# Mutations at the interface of a minibinder for a DUF433 protein

The starting design is a 94-residue minibinder that lays its second and third helices against a bacterial DUF433 domain-containing protein.

Target sequence: MQLVSRSPDIMSGTPCFAGTRVPVKHLFDYLENGSTLEDFLQDFPAIDRERAVAVLEAARLHLIADAAAA

Starting design: GLIEQLKRVKKALEEVRESGDEEAHERVKKALHDFARRLARSVYGSDDASPSQFEAVDLVFEAEKALGAAGAGDKKAIKRIIKDLEEILELLAA

Predicted starting complex, target first:
Amino acid sequence: MQLVSRSPDIMSGTPCFAGTRVPVKHLFDYLENGSTLEDFLQDFPAIDRERAVAVLEAARLHLIADAAAA
Amino acid sequence: GLIEQLKRVKKALEEVRESGDEEAHERVKKALHDFARRLARSVYGSDDASPSQFEAVDLVFEAEKALGAAGAGDKKAIKRIIKDLEEILELLAA
Repeated sequence: MQLVSRSPDIMSGTPCFAGTRVPVKHLFDYLENGSTLEDFLQDFPAIDRERAVAVLEAARLHLIADAAAA
Repeated sequence: GLIEQLKRVKKALEEVRESGDEEAHERVKKALHDFARRLARSVYGSDDASPSQFEAVDLVFEAEKALGAAGAGDKKAIKRIIKDLEEILELLAA
């Protein structure tokens, strides 16, 4: 399952949630600025909770894998 | 509208830069976040949003992050953020 895609024709190649023009970075923008996942889902209805959580899990696993490889 | 709202946020931030008032700084952080969400909803809810409008959304969240990291007395950081808000106003006027 592809969570993130990029295309030069969509947001100038910015990585977006697959099948949308919503940049993945906005999920993190919300969380980093004190908003909740629910706030993000409300403001970006193209993104369901399952996909947002999957992106968060992928980022967590990526960080853990990087630390283990060191 | 959105432009008038952001102008009010920018003015309040200019006052924080002059005073260093922590409570005012916290109020501006909340106001900027409210604006950022309103802008995101408007741009991403539009079928015909321009590249400048999407860029404005990106820049406003970067300005928010910078404001959250800056203390009320960090005049240099706050001045830079004010310039970012001016750039956002230009992008929205385009």

All structures and effects described here are predictions from a structural model, plausible but unverified by experiment.

On binder helix 2, H33 meets target N33 and S35, R37 and R41 face the acidic patch of target D39 and D43, and A40 and Y44 rest against target F44. Binder helix 3 sets F54, V57 and F61 along target M11, R21, H26, D29 and Y30, while its E62, E64 and K65 reach target K25, N33 and E32, respectively. Each trial mutates the best design so far, called the parent.

## Trial 1: R37A and F54W

Binder R37 lies against target Y30 and forms salt bridges with target D39 and D43; binder F54 touches target M11 and R21. With R37A and F54W, the prediction is a far worse binder. No reliable pose emerges. Lost charge pairing or the bulkier tryptophan could be responsible.

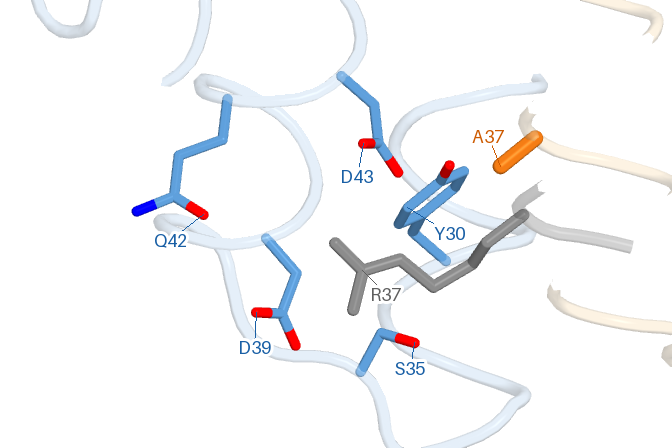
R37A beside target Y30, D39 and D43, with the old side chain gray, the new one orange and target residues blue. Only one of the repeated predictions is pictured each time, with dashes for its possible hydrogen bonds; the text follows the consensus of the predictions, so the two can differ.

## Trial 2: R37V and F54Q

Valine now replaces the salt-bridging arginine, and glutamine the ring against target M11 and R21. The pair sharply weakens predicted affinity. The binder cannot be placed with confidence, perhaps because valine, like alanine, offers the acidic patch no charge.

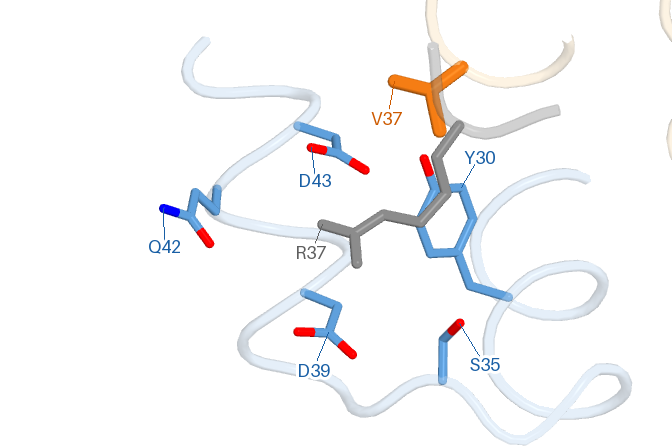
R37V beside target Y30, D39 and D43.

## Trial 3: R37L

R37L alone exchanges the arginine at target Y30, D39 and D43 for a hydrophobic side chain. This binder is predicted to be much weaker than the parent. It finds no dependable pose, suggesting that hydrocarbon alone cannot replace arginine's charged tip.

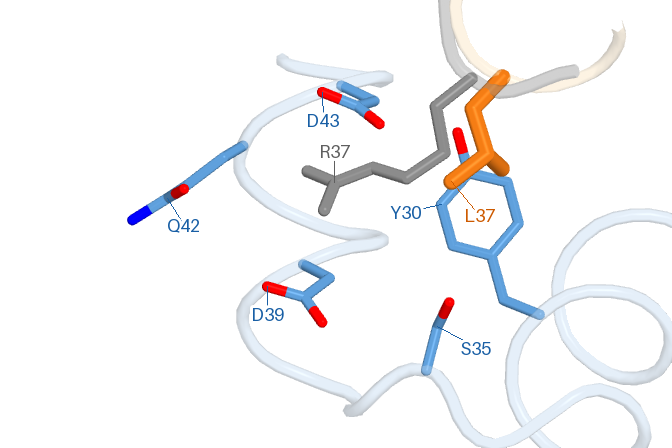
R37L beside target Y30, D39 and D43.

## Trial 4: R37A and V57A

Alanines replace binder R37, at the acidic patch, and V57, which touches target H26. The variant is expected to bind far more weakly than its parent. Its placement is uncertain, and since losing R37 could suffice, little can be inferred about V57.

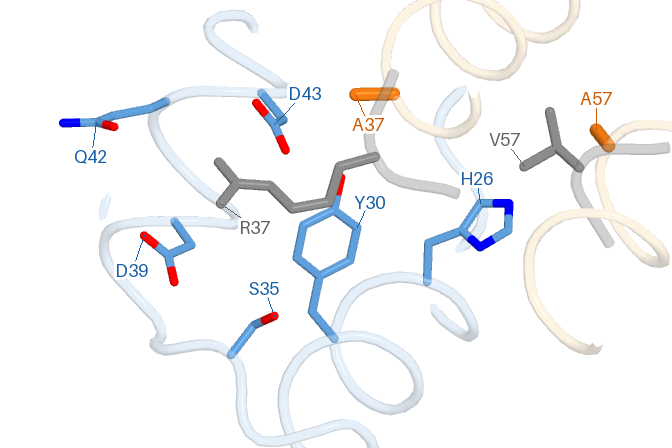
R37A and V57A with target H26, Y30, D39 and D43.

## Trial 5: A40L and E64S

Binder A40 sits against target F44, and binder E64 against target N33. Leucine and serine here make a worse binder in the model. L40 adds contact with target H26, while S64 and the binder's K65 backbone hydrogen-bond to target N33. However, binder R37 loses its bridge to target D39, and binder F54 its contact with target R21. The larger leucine may shift the helices.

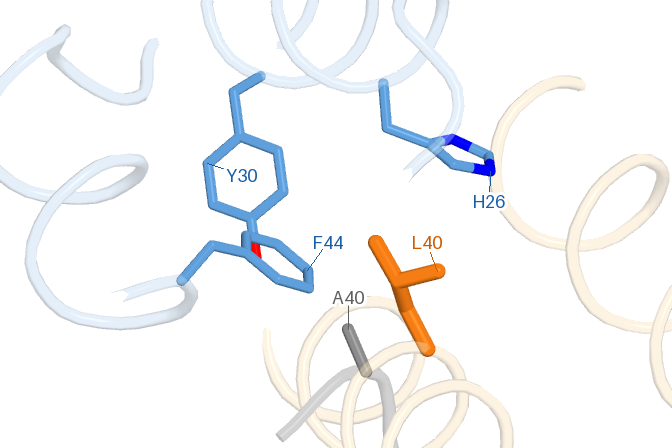
A40L among target H26, Y30 and F44.

## Trial 6: R41L and F54Y

R41L replaces an arginine paired with target D43, while F54Y adds a hydroxyl to the ring at target M11 and R21. Together they lower predicted affinity. Y54 gains a hydrogen bond to target R21, but L41 touches target D43 without a salt bridge, a loss that probably outweighs the gain.

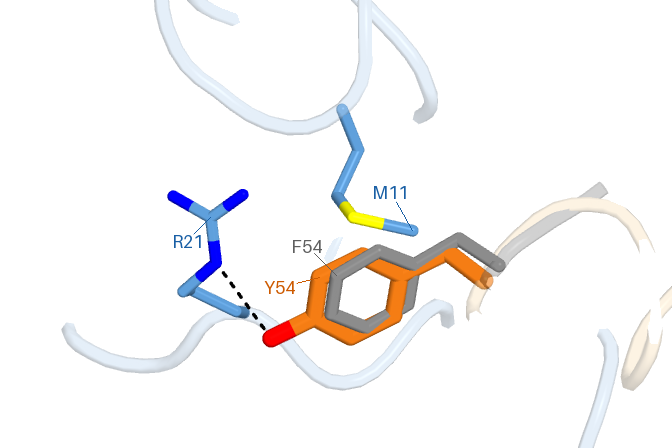
F54Y beside target M11 and R21.

## Trial 7: A40H

A40H puts an imidazole ring where a methyl group meets target F44. The resulting binder is modelled as far weaker than the parent. No convincing pose is found, plausibly because the ring has too little room.

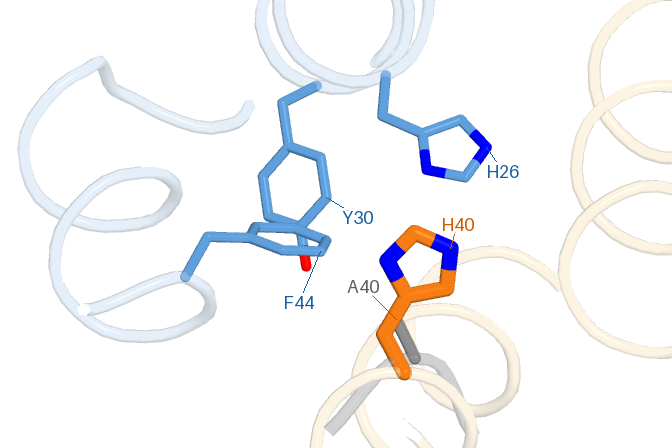
A40H among target H26, Y30 and F44.

## Trial 8: R41L

R41L, now alone, replaces the arginine bridging to target D43. This variant of the parent is a much weaker predicted binder. It lacks a reliable pose, which suggests that the salt bridge matters and that F54Y cushions its loss in trial 6.

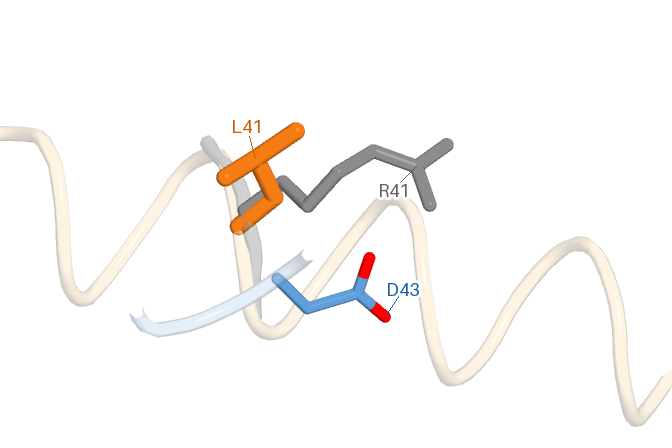
R41L beside target D43.

## Trial 9: R37K and R41F

The two arginines facing target D39 and D43 become lysine and phenylalanine. The computed result is a far worse binder. Its contacts cannot be assigned, but one lysine seems a poor substitute for two arginines.

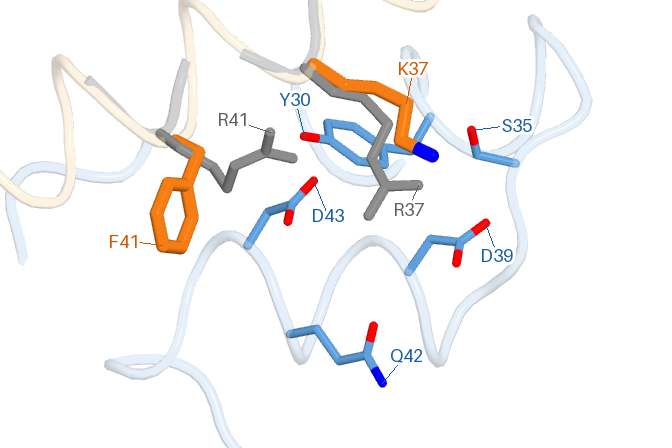
R37K and R41F with target Y30, D39 and D43.

## Trial 10: H33Q

Binder H33 rests on target N33 and hydrogen-bonds to target S35. Changing it to glutamine improves predicted affinity. Q33 keeps the bond to target S35 and adds one to the backbone of target N33, so a flexible amide may suit this polar edge better than a ring. H33Q is carried forward.

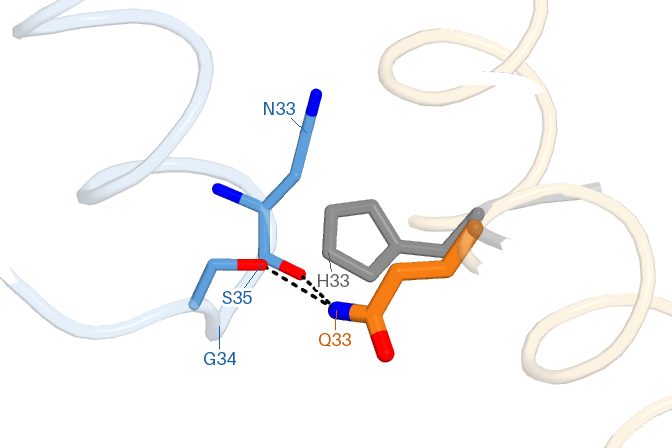
H33Q beside target N33, G34 and S35.

## Trial 11: F54Y and F61L

F54Y alters the ring at target M11 and R21, and F61L replaces the one at target H26, D29 and Y30. The binder carrying both is predicted to be stronger than the parent. Both positions keep their partners, and the L61 backbone hydrogen-bonds to target N33. Binder D58 now bridges to target K25 and touches target H26, though it nears the like-charged target D29. Binder Y44 and E64 lose hydrogen bonds to target H26 and N33, respectively.

The smaller leucine may let helix 3 settle closer, but neither mutation can be credited alone. Both pass into the parent.

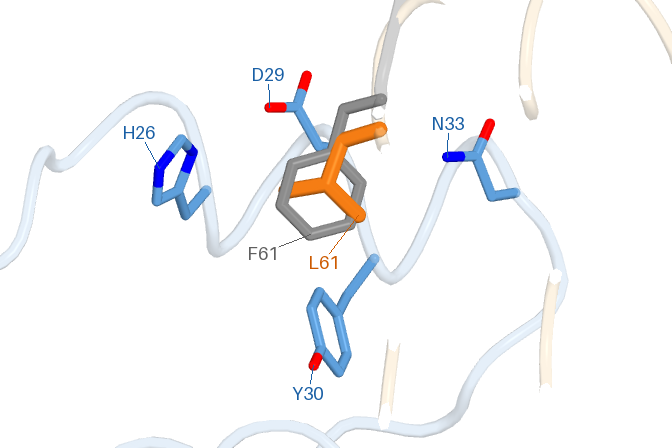
F61L among target H26, D29, Y30 and N33.

## Trial 12: Q33M and R37L

Binder Q33 bonds to target N33 and S35, while binder R37 now supplements its salt bridges with a hydrogen bond to target Q42. With methionine and leucine in their places, the variant is expected to bind far more weakly. No pose is trustworthy, as with R37L alone, so methionine's effect is unclear.

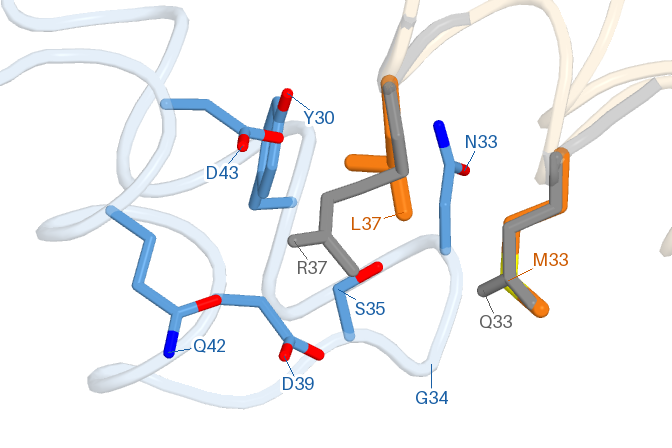
Q33M and R37L, laid onto the parent's pose, with target N33, S35, D39 and D43.

## Trial 13: A40Y

A40Y puts a large aromatic ring in place of the alanine against target F44. The model gives a much worse binder. It has no settled pose, and crowding is again the likely cause.

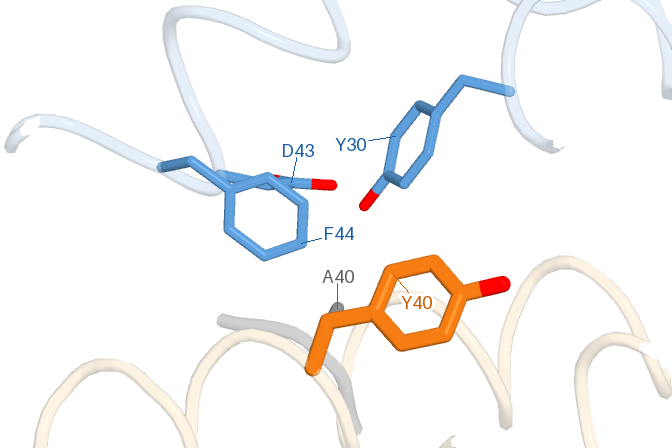
A40Y among target Y30, D43 and F44.

## Trial 14: Y44V and K65L

Binder Y44 nestles among target V22, P23, H26 and F44, and binder K65 pairs with target D29 and E32. Substituting valine and leucine greatly reduces predicted affinity. The binder's position becomes uncertain; lost aromatic packing, lost salt bridges or both may account for it.

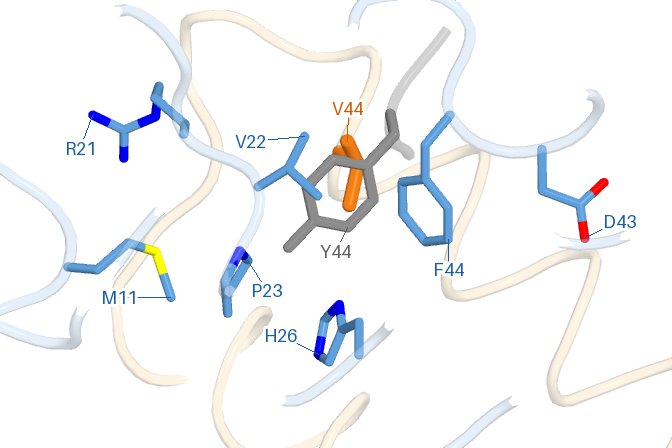
Y44V among target V22, P23, H26 and F44.

## Trial 15: R37N

R37N puts a short, neutral amide where arginine reaches target Y30, D39, Q42 and D43. In predicted binding, this design falls far below the parent. No credible pose remains, implying that polarity without length and charge is insufficient.

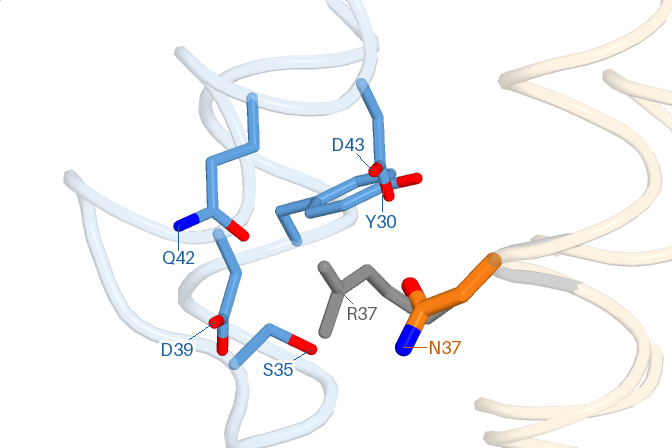
R37N, laid onto the parent's pose, with target Y30, D39, Q42 and D43.

## Trial 16: E64F

E64F replaces the glutamate lying against target N33 with phenylalanine. The variant is computed to bind more weakly than its parent. F64 still touches target N33, but the binder's L61 backbone loses its hydrogen bond to that residue, perhaps because the ring holds them apart.

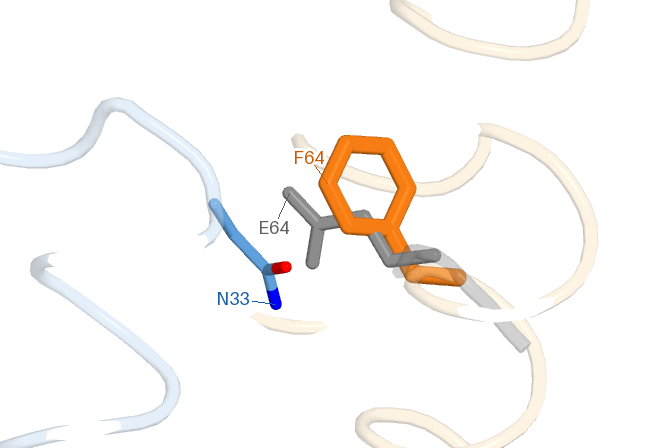
E64F beside target N33.

## Trial 17: Q33N and E64G

Q33N shortens the amide bonded to target N33 and S35, and E64G removes a side chain touching target N33. The prediction is a better binder. Binder N33 keeps only the bond to target S35, and G64 just grazes target N33. Binder K65 gains a backbone hydrogen bond to target N33 and contact with target D29, while approaching the like-charged target K25. Less bulk may permit a closer backbone approach, although the two effects are not separated. Both mutations are retained.

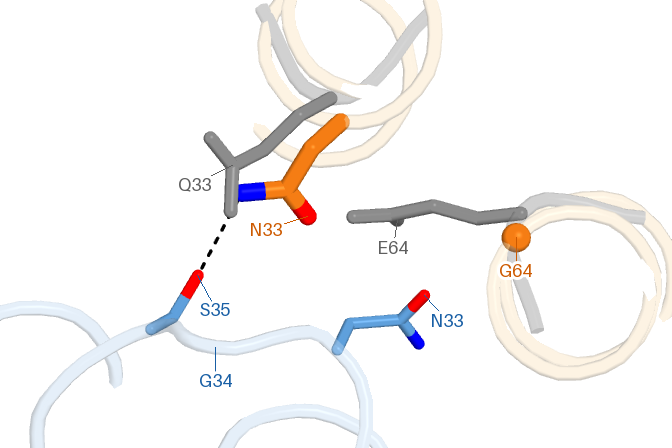
Q33N and E64G with target N33, G34 and S35.

## Trial 18: R37K and E62Q

R37K keeps the positive charge facing target D39 and D43, while E62Q neutralizes a glutamate paired with target K25 and close to target D29. The combination weakens modelled affinity. K37 holds target Y30 and D39 but loses target Q42 and D43, and Q62 makes no lasting contact. The missing salt bridges probably cost more than the relief of like-charge repulsion returns.

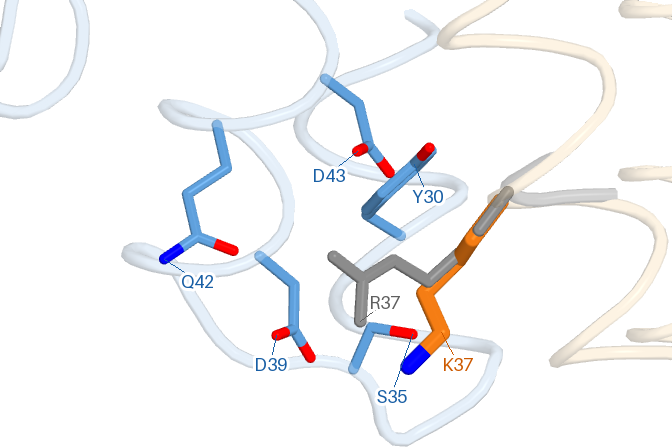
R37K beside target Y30, D39, Q42 and D43.

## Trial 19: N33S and L61Q

Binder N33 hydrogen-bonds to target S35, and binder L61 lies across target H26, D29 and Y30. With serine and glutamine there, the binder is predicted to be weaker than the parent. S33 scarcely reaches target S35. Q61 adds a hydrogen bond to target N33, but it and binder D58 lose contact with target H26, to which binder Y44 regains a hydrogen bond. Shorter reach, poorer hydrophobic packing or both may explain the decline.

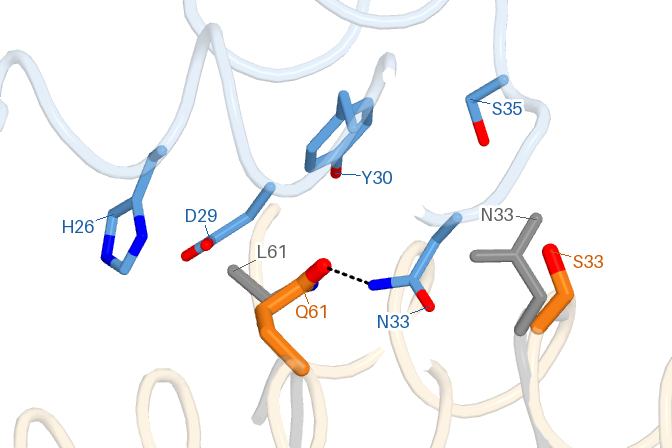
N33S and L61Q with target H26, D29, Y30, N33 and S35.

## The resulting design and what the target favors

The best design comes from trial 17. It carries H33N, F54Y, F61L and E64G relative to the start and is predicted to bind far better, with a confidently modelled interface.

Final design: GLIEQLKRVKKALEEVRESGDEEAHERVKKALNDFARRLARSVYGSDDASPSQYEAVDLVLEAGKALGAAGAGDKKAIKRIIKDLEEILELLAA

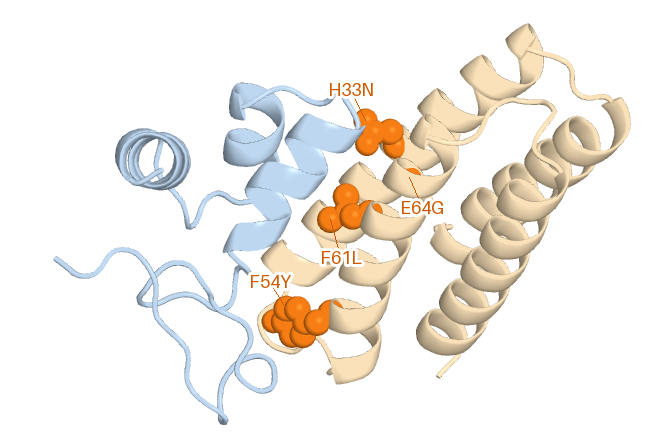
The final complex, with the target pale blue, the binder pale orange and side chains that differ from the start as orange spheres.

On binder helix 2, the predictions favor arginines at 37 and 41 against target D39 and D43. Every variant replacing either fares worse, even with lysine at 37. They also favor alanine at 40 against target F44, and an amide at 33 that reaches target S35. Binder Y44 supplies broad aromatic packing, although its value is tested only together with that of K65.

On binder helix 3, where the evidence comes mostly from paired mutations, the favored arrangement has tyrosine at 54 against target M11 and R21, leucine at 61 across target H26, D29 and Y30, and glycine at 64 beside target N33. Binder D58 and E62 pair with target K25, and binder K65 with target D29 and E32. The predictions discourage removing the interface's charge pairs, enlarging position 40 or placing a bulky ring at 64.